Researcher: The target is a TfoX N-terminal domain-containing protein from the Terrabacteria group: MELQALRQHLEEAAEQAAPGVPLSFRAMFGGLAAYAYGQVFASLSDVGLALKLPAQAQAALLEEAGAKRLQYDPGSPPSKQYVVVPEGFLARPEALAPWVKASLEHVAGLPPKARRR

The starting binder is a nanobody: QVQLVESGGGLVQAGGSLRLSCAASESISRLYRMGWFRQAPGPEREFVATIRLRTGSTYYRNSVKGRFTISRDNAKNTVYLQMNNMKPEDTAVYYCAADLDENGDINPEDIYWGQGTQVTVSS

A model of the two together, with the target as the first chain:
Amino acid sequence: MELQALRQHLEEAAEQAAPGVPLSFRAMFGGLAAYAYGQVFASLSDVGLALKLPAQAQAALLEEAGAKRLQYDPGSPPSKQYVVVPEGFLARPEALAPWVKASLEHVAGLPPKARRR
Amino acid sequence: QVQLVESGGGLVQAGGSLRLSCAASESISRLYRMGWFRQAPGPEREFVATIRLRTGSTYYRNSVKGRFTISRDNAKNTVYLQMNNMKPEDTAVYYCAADLDENGDINPEDIYWGQGTQVTVSS
């Protein structure tokens, strides 16, 4: 699925899950990273739409057919935080929005990013 | 601190080829991955291609697959982008990028960027 279509599906689900929360997008290896509350909460790539989730929500989403841990290639370890949503959820905001809401609530509680320099 | 310097940009006619180079200030064998991004006026910078420096594994944006090839020369601490069959929509500033953290989360703020090299494809 094209990145612009993934972005549109994410924006629709996010408006349902958290109306009026601004999203922004930045380039990252493999595609786009989506931000809310100054935090990355989603990855958009040729692999699909992946959401950053707390551990319990990761486990719950991984029980859905077609969900998988984010992994761009077999040489990488699978992500410990990001789960790719089933493709069938993408055009169904009522199926996608609860997971986007869980992701947004998760990252809203994260501490501000520290500077390394 | 990783410094990246791109070269090889320029003007090319549609259907032509260019090869971009990116020299790193450190041994590329110590980096997790390097890659290329591009930015046309208006939209955000977009991913083009990446190479995992430990494995040599490559990954391409679908729109450039089969036309662009990323490669490396560890002895020269350099990564290349061979761009063939170029199209006007490939016109952009091309940026080299590097990432050190193989176990980190997605964090675009931790990407090291070069200064960019202009590529222009005339019709």
């Amino acid at each position: 699925m094209e990145l612009q279509a993934l972005r549109q599906h994410l924006e629709e689900a996010a408006e349902q899950a958290a109306p009026g929360v601004p999203l922004s997008f930045r380039a990252m290896f493999g595609g786009l990273a989506a931000y809310a509350y100054g935090q990355v909460f989603a990855s958009l790539s040729d692999v699909g739409l992946a959401l950053k989730l707390p551990a319990q929500a990761q486990a719950a989403l991984l029980e859905e057919a077609g969900a998988k841990r984010l992994q761009y290639d077999p040489g990488s370890p699978p992500s410990k935080q990001y789960v790719v949503v089933p493709e069938g959820f993408l055009a169904r905001p009522e199926a996608l929005a609860p997971w986007v809401k869980a992701s947004l609530e998760h990252v809203a509680g994260l501490p501000p990013k520290a500077r390394r320099r | 601190q990783v410094q990246l310097v791109e070269s090889g940009g320029g003007l090319v006619q549609a259907g032509g080829s260019l090869r971009l180079s990116c020299a790193a200030s450190e041994s590329i064998s110590r980096l997790y991955r390097m890659g290329w991004f591009r930015q046309a006026p208006g939209p955000e910078r977009e991913f083009v291609a990446t190479i995992r420096l430990r494995t040599g594994s490559t990954y391409y944006r679908n729109s450039v697959k089969g036309r662009f090839t990323i490669s490396r020369d560890n002895a020269k601490n350099t990564v290349y982008l061979q761009m063939n069959n170029m199209k006007p929509e490939d016109t952009a500033v091309y940026y080299c990028a590097a990432d050190l953290d193989e176990n980190g989360d997605i964090n675009p703020e931790d990407i090291y960027w070069g200064q960019g090299t202009q590529v222009t494809v005339s019709s």

Where do they meet?

Modeller: Numbering each chain sequentially, target Phe29 sits on a loop among binder Arg33, Phe37, Phe47, Thr50 and several CDR3 residues. CDR3 also covers strands carrying target Arg26, Met28 and Tyr35, while CDR2 meets the loop around target Asp73. All structures and outcomes here are computed predictions, and real binding may differ.

Researcher: What happens to binding with Ala97Trp, in CDR3?

Modeller: It likely goes down. Alanine rests against target Phe29, whereas tryptophan meets target Asp73 in a different binding pose. The large ring probably cannot fit the original arrangement.

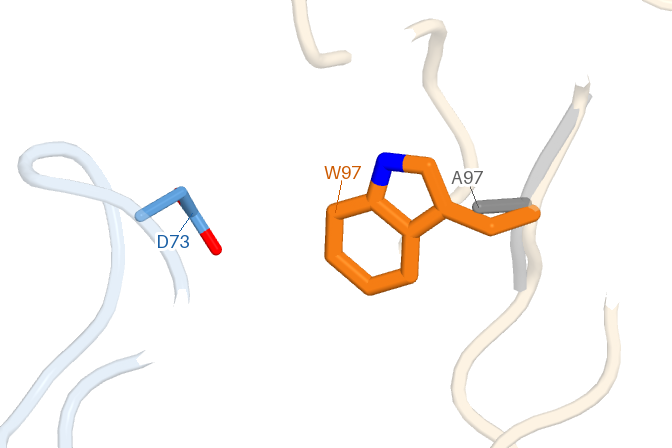
Ala97Trp is shown with target Asp73, the old side chain in gray, the new in orange and the target in blue. Here and below, any dashes link polar atoms that lie close in one sampled model; the text counts only contacts that most of the models share.

Researcher: Is Tyr59Phe, in CDR2, a good or bad idea for binding?

Modeller: Neither, as predicted binding holds steady. Removing the hydroxyl costs a hydrogen bond to target Asp46, but the ring touches both that residue and target Gly30. The bond seems dispensable.

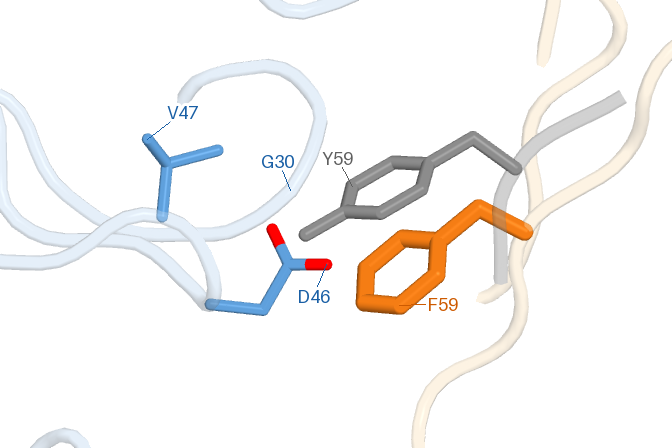
Tyr59Phe is shown with target Gly30, Asp46 and Val47.

Researcher: Would a variant with Arg52Ser in CDR2 and Ala97Leu outcompete the parent?

Modeller: No, it is expected to lose. Serine gives up arginine's salt bridge to target Asp73 and hydrogen bonds to target Gly75 and Ser76. Leucine still touches target Phe29, but the pose shifts, and binder Phe37 leaves target Ala27 and Met28. Either swap could be responsible.

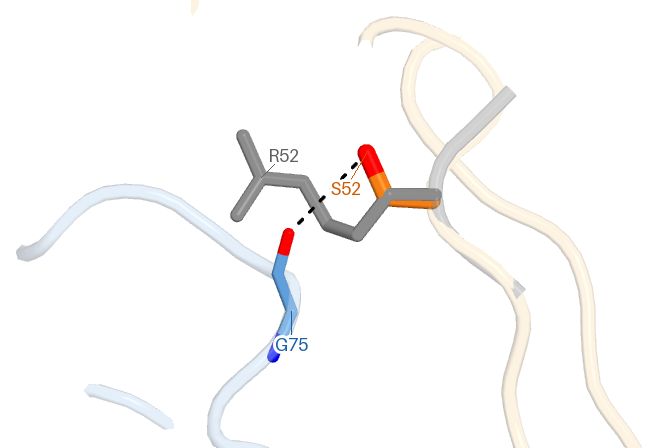
Arg52Ser is shown with target Gly75.

Researcher: Weaker or stronger with Asp110Asn, in CDR3?

Modeller: Neither, by prediction. The neutral amide loses the salt bridge to target Arg116, and binder Glu109 loses its bridge to target Lys113. These pairings apparently add little.

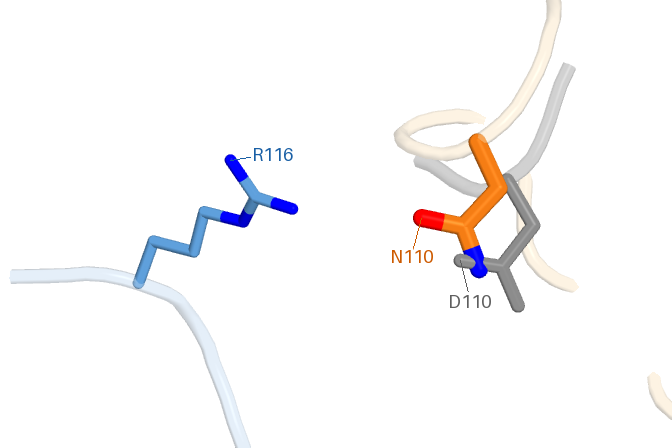
Asp110Asn is shown with target Arg116.

Researcher: What would you expect from Tyr32Ser in CDR1 together with Glu109Trp in CDR3?

Modeller: Much weaker predicted binding. In the parent, Tyr32 hydrogen-bonds to target Ser76, while Glu109 pairs with target Arg26 and Lys113 and hydrogen-bonds to target Tyr35. The variant cannot be placed reliably, so its contacts are unknown, and this pair alone cannot assign blame.

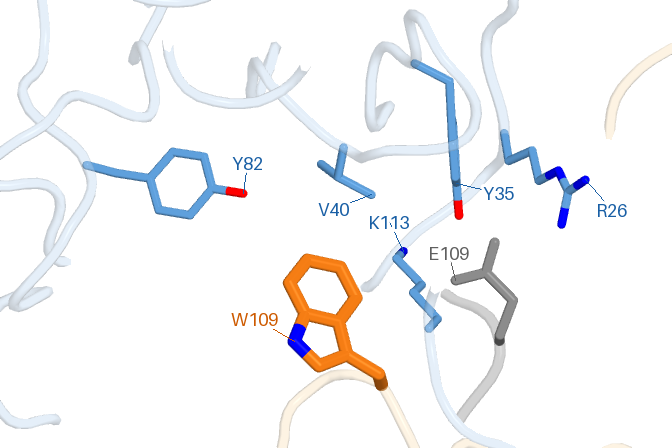
Glu109Trp is shown with target Arg26, Tyr35 and Lys113.

Researcher: Is binding enhanced by Arg33Trp, in CDR1?

Modeller: No, it is predicted to be greatly diminished. Arginine lies against target Phe29, and with tryptophan no trustworthy pose emerges. A broad, rigid ring may not fit where the flexible chain does.

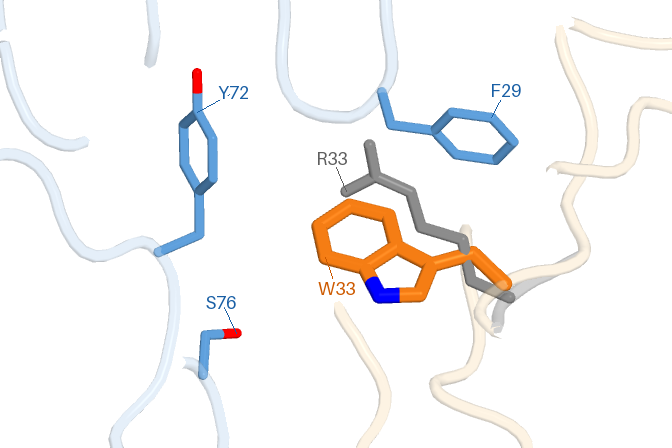
Arg33Trp is shown with target Phe29, Tyr72 and Ser76.

Researcher: What happens with Glu109Val alone?

Modeller: Predicted binding falls sharply, and the pose is again uncertain. Valine cannot reproduce glutamate's salt bridges or its hydrogen bond to target Tyr35. Since the link to target Lys113 disappears harmlessly with Asp110Asn, target Arg26 may be the more important charged partner.

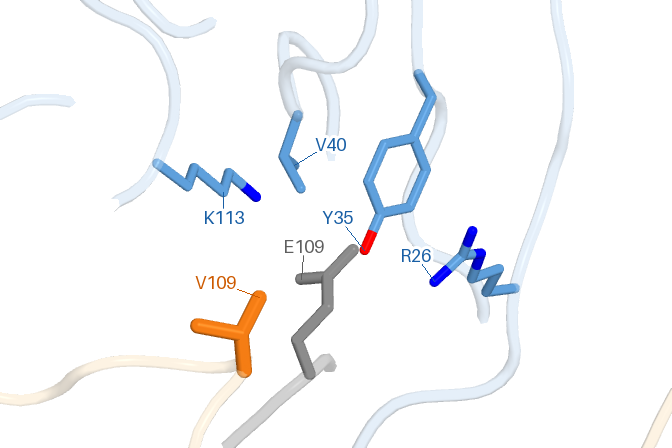
Glu109Val is shown with target Arg26, Tyr35, Val40 and Lys113.

Researcher: Ile111Tyr, in CDR3: good idea or bad?

Modeller: Good, as predicted affinity rises. Isoleucine touches only target Phe29. Tyrosine keeps that contact, reaches target Met28 and hydrogen-bonds to the Phe29 backbone, so a longer ring with a polar tip seems to suit this spot. Binder Asp105 also gains a salt bridge to target Lys52. This variant becomes the parent.

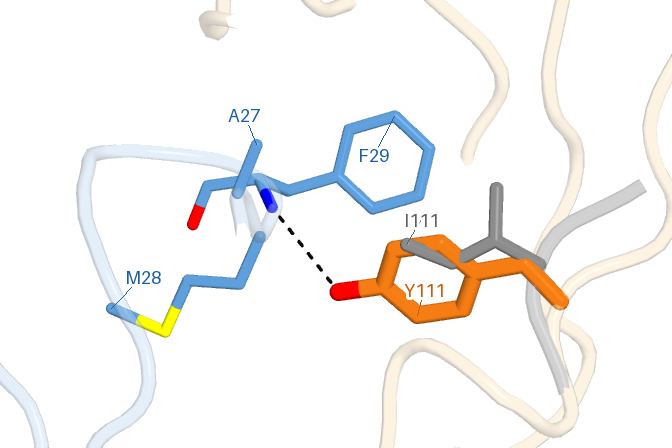
Ile111Tyr is shown with target Ala27, Met28 and Phe29.

Researcher: Would Glu102Gln, in CDR3, outcompete that parent?

Modeller: Plausibly not, since they are modelled as evenly matched. Glutamate only grazes target Pro77, and glutamine finds no lasting partner, so this charge seems unimportant.

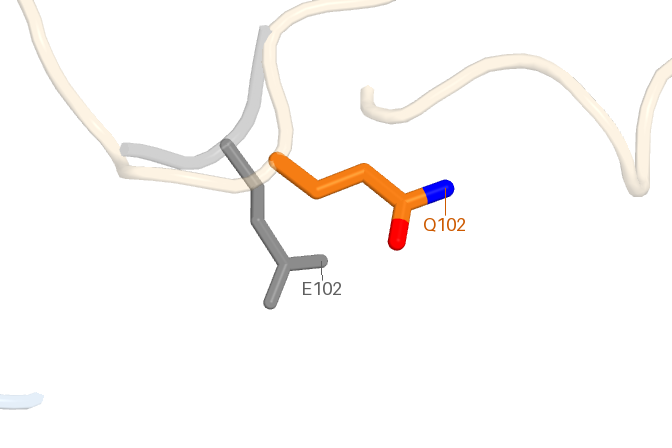
Glu102Gln is shown with no target residue close enough to draw.

Researcher: Weaker or stronger with Thr50Val in CDR2 plus Ile106Val in CDR3?

Modeller: Stronger, by prediction. Residue 50 touches target Phe29 either way. The shorter Val106 keeps target Met28 and Tyr82 and trades target Val40 for Ser43. Binder Ala97 gains contact with target Phe29, and binder Asp105 hydrogen-bonds to target Tyr82. CDR3 may settle more snugly, though neither swap can be credited yet. Both carry forward.

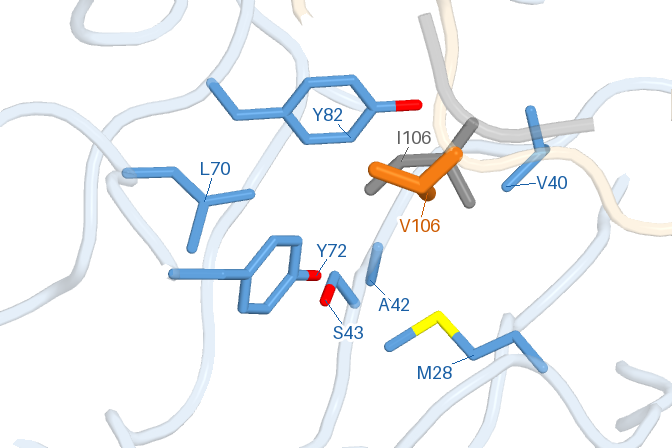
Ile106Val is shown with target Met28, Val40, Ser43 and Tyr82.

Researcher: What would you expect Arg33Leu with Asp110Trp to do to binding?

Modeller: Probably weaken it. Leucine still meets target Phe29. Tryptophan lies along target Lys113, Ala114 and Arg115, giving up aspartate's salt bridge, which in this parent is to Lys113. Binder Asn107 also loses target Tyr35. Each swap removes a charge, and either could explain the predicted drop.

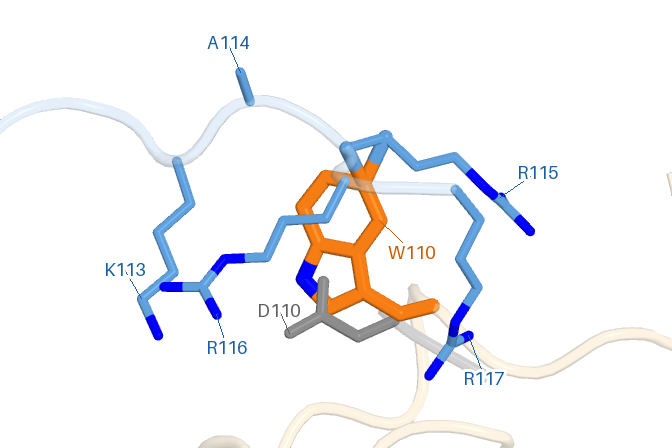
Asp110Trp is shown with target Lys113 through Arg117.

Researcher: Is binding enhanced by Asp101Tyr, in CDR3?

Modeller: No, it is predicted to be essentially unaltered. Neither side chain holds a contact with the target, so the ring presumably has nothing to contribute.

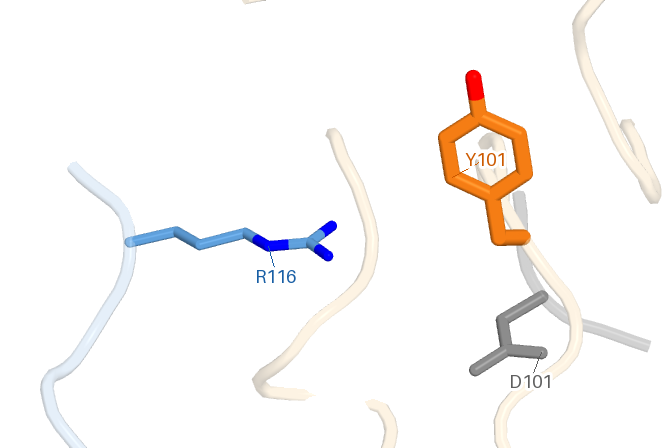
Asp101Tyr is shown with target Arg116.

Researcher: What happens with Ala98Gly, also in CDR3?

Modeller: Predicted binding stays put. Both residues merely brush target Phe29. Binder Asp105 loses its links to target Lys52 and Tyr82, suggesting that those are not essential.

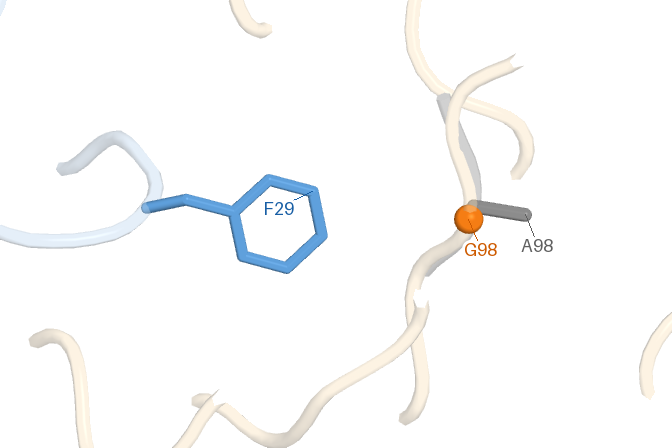
Ala98Gly is shown with target Phe29.

Researcher: Arg52Tyr: good idea or bad?

Modeller: Good, with a large rise in predicted affinity. Arginine's salt bridge to target Asp73 and hydrogen bond to target Ser76 give way to a ring lying against target Tyr72 and Asp73. Binder Thr55 and Tyr59 now hydrogen-bond to that aspartate. The gain may come from adding aromatic packing while hydroxyls satisfy the carboxylate. This variant becomes the parent.

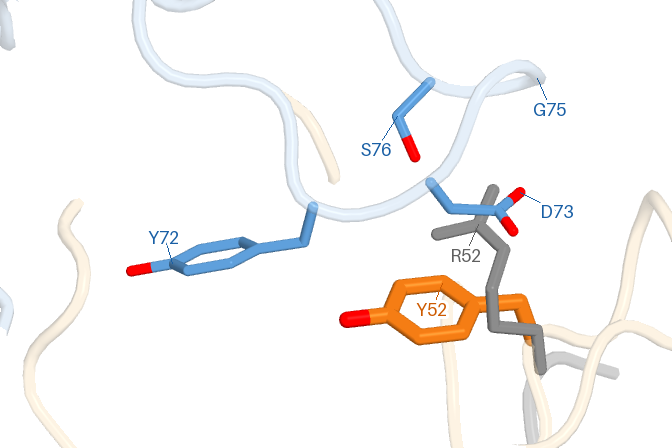
Arg52Tyr is shown with target Tyr72, Asp73, Gly75 and Ser76.

Researcher: Would Tyr52Gln outcompete it?

Modeller: No, it is expected to lose heavily. Glutamine hydrogen-bonds to target Asp73, but the packing against target Tyr72 disappears, and binder Thr55, Ser57 and Tyr59 all lose their bonds to the aspartate. That suggests the ring helps organize the surrounding network.

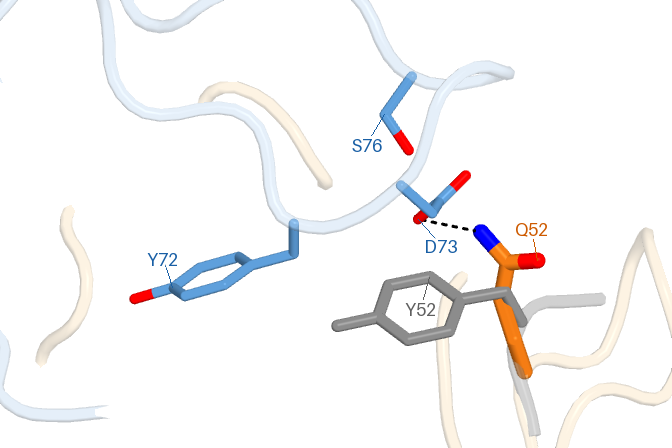
Tyr52Gln is shown with target Tyr72, Asp73 and Ser76.

Researcher: Weaker or stronger with the reversal Val50Thr?

Modeller: Neither, as modelled. These similarly shaped residues both touch target Phe29. This points to Ile106Val as the likelier source of the earlier joint gain, although the parent has since changed. Val50 stays.

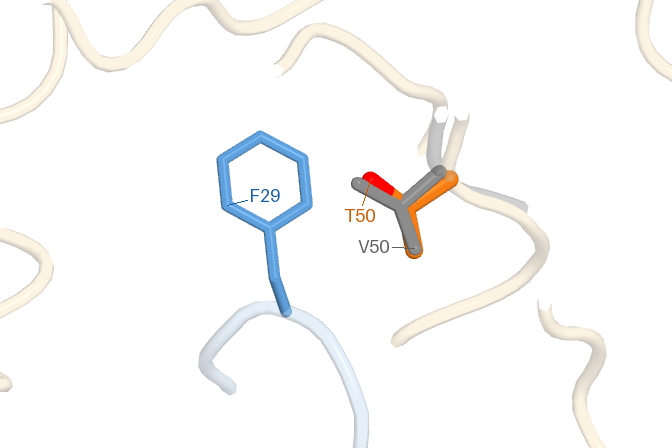
Val50Thr is shown with target Phe29.

Researcher: What would you expect Arg33Phe to do?

Modeller: Greatly weaken predicted binding. Phenylalanine keeps the contact with target Phe29, while binder Glu102 and Asn107 lose target Pro77 and Tyr35, respectively. Those changes do not readily explain so large a drop. Arginine's charge or flexibility might help position CDR3.

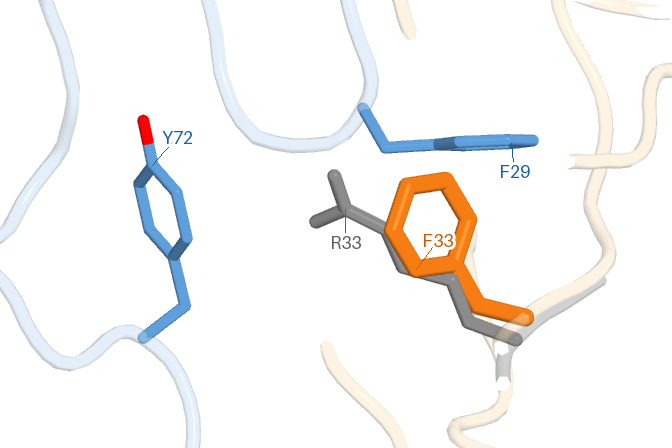
Arg33Phe is shown with target Phe29 and Tyr72.

Researcher: Which design is best overall?

Modeller: The one carrying Thr50Val, Arg52Tyr, Ile106Val and Ile111Tyr. It has a confidently modelled interface and is predicted to bind far better than the starting nanobody: QVQLVESGGGLVQAGGSLRLSCAASESISRLYRMGWFRQAPGPEREFVAVIYLRTGSTYYRNSVKGRFTISRDNAKNTVYLQMNNMKPEDTAVYYCAADLDENGDVNPEDYYWGQGTQVTVSS

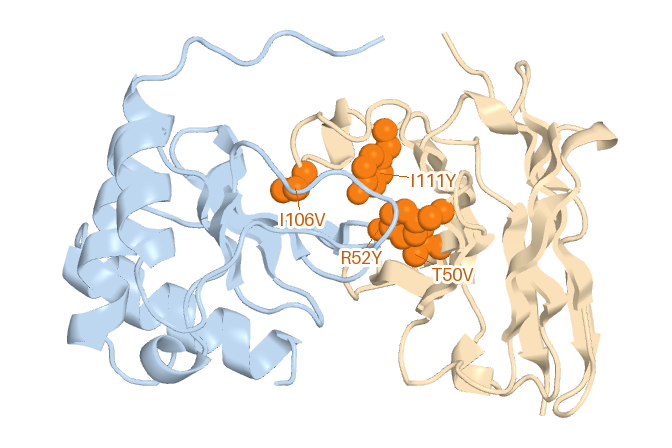
The whole complex is shown with the target pale blue, the binder pale orange and the changed side chains as orange spheres.

Researcher: What does this target want from a binder?

Modeller: The predictions favor surrounding target Met28 and Phe29 with binder Phe37, Phe47 and a Tyr111 that also bonds to the backbone. Nearby they favor a small Ala97 and probably a compact Val106, with either valine or threonine at 50. At target Tyr72 and Asp73, they favor binder Tyr52 with hydroxyl-bearing neighbours. They also favor keeping binder Arg33, and an acidic Glu109 facing target Arg26.

They disfavor aromatic rings at binder position 33, tryptophan at 97, glutamine in place of Tyr52 and hydrophobic residues at 109. The single swaps that remove a charge at 101, 102 or 110 make little predicted difference, so a charge's value seems to depend on where it sits.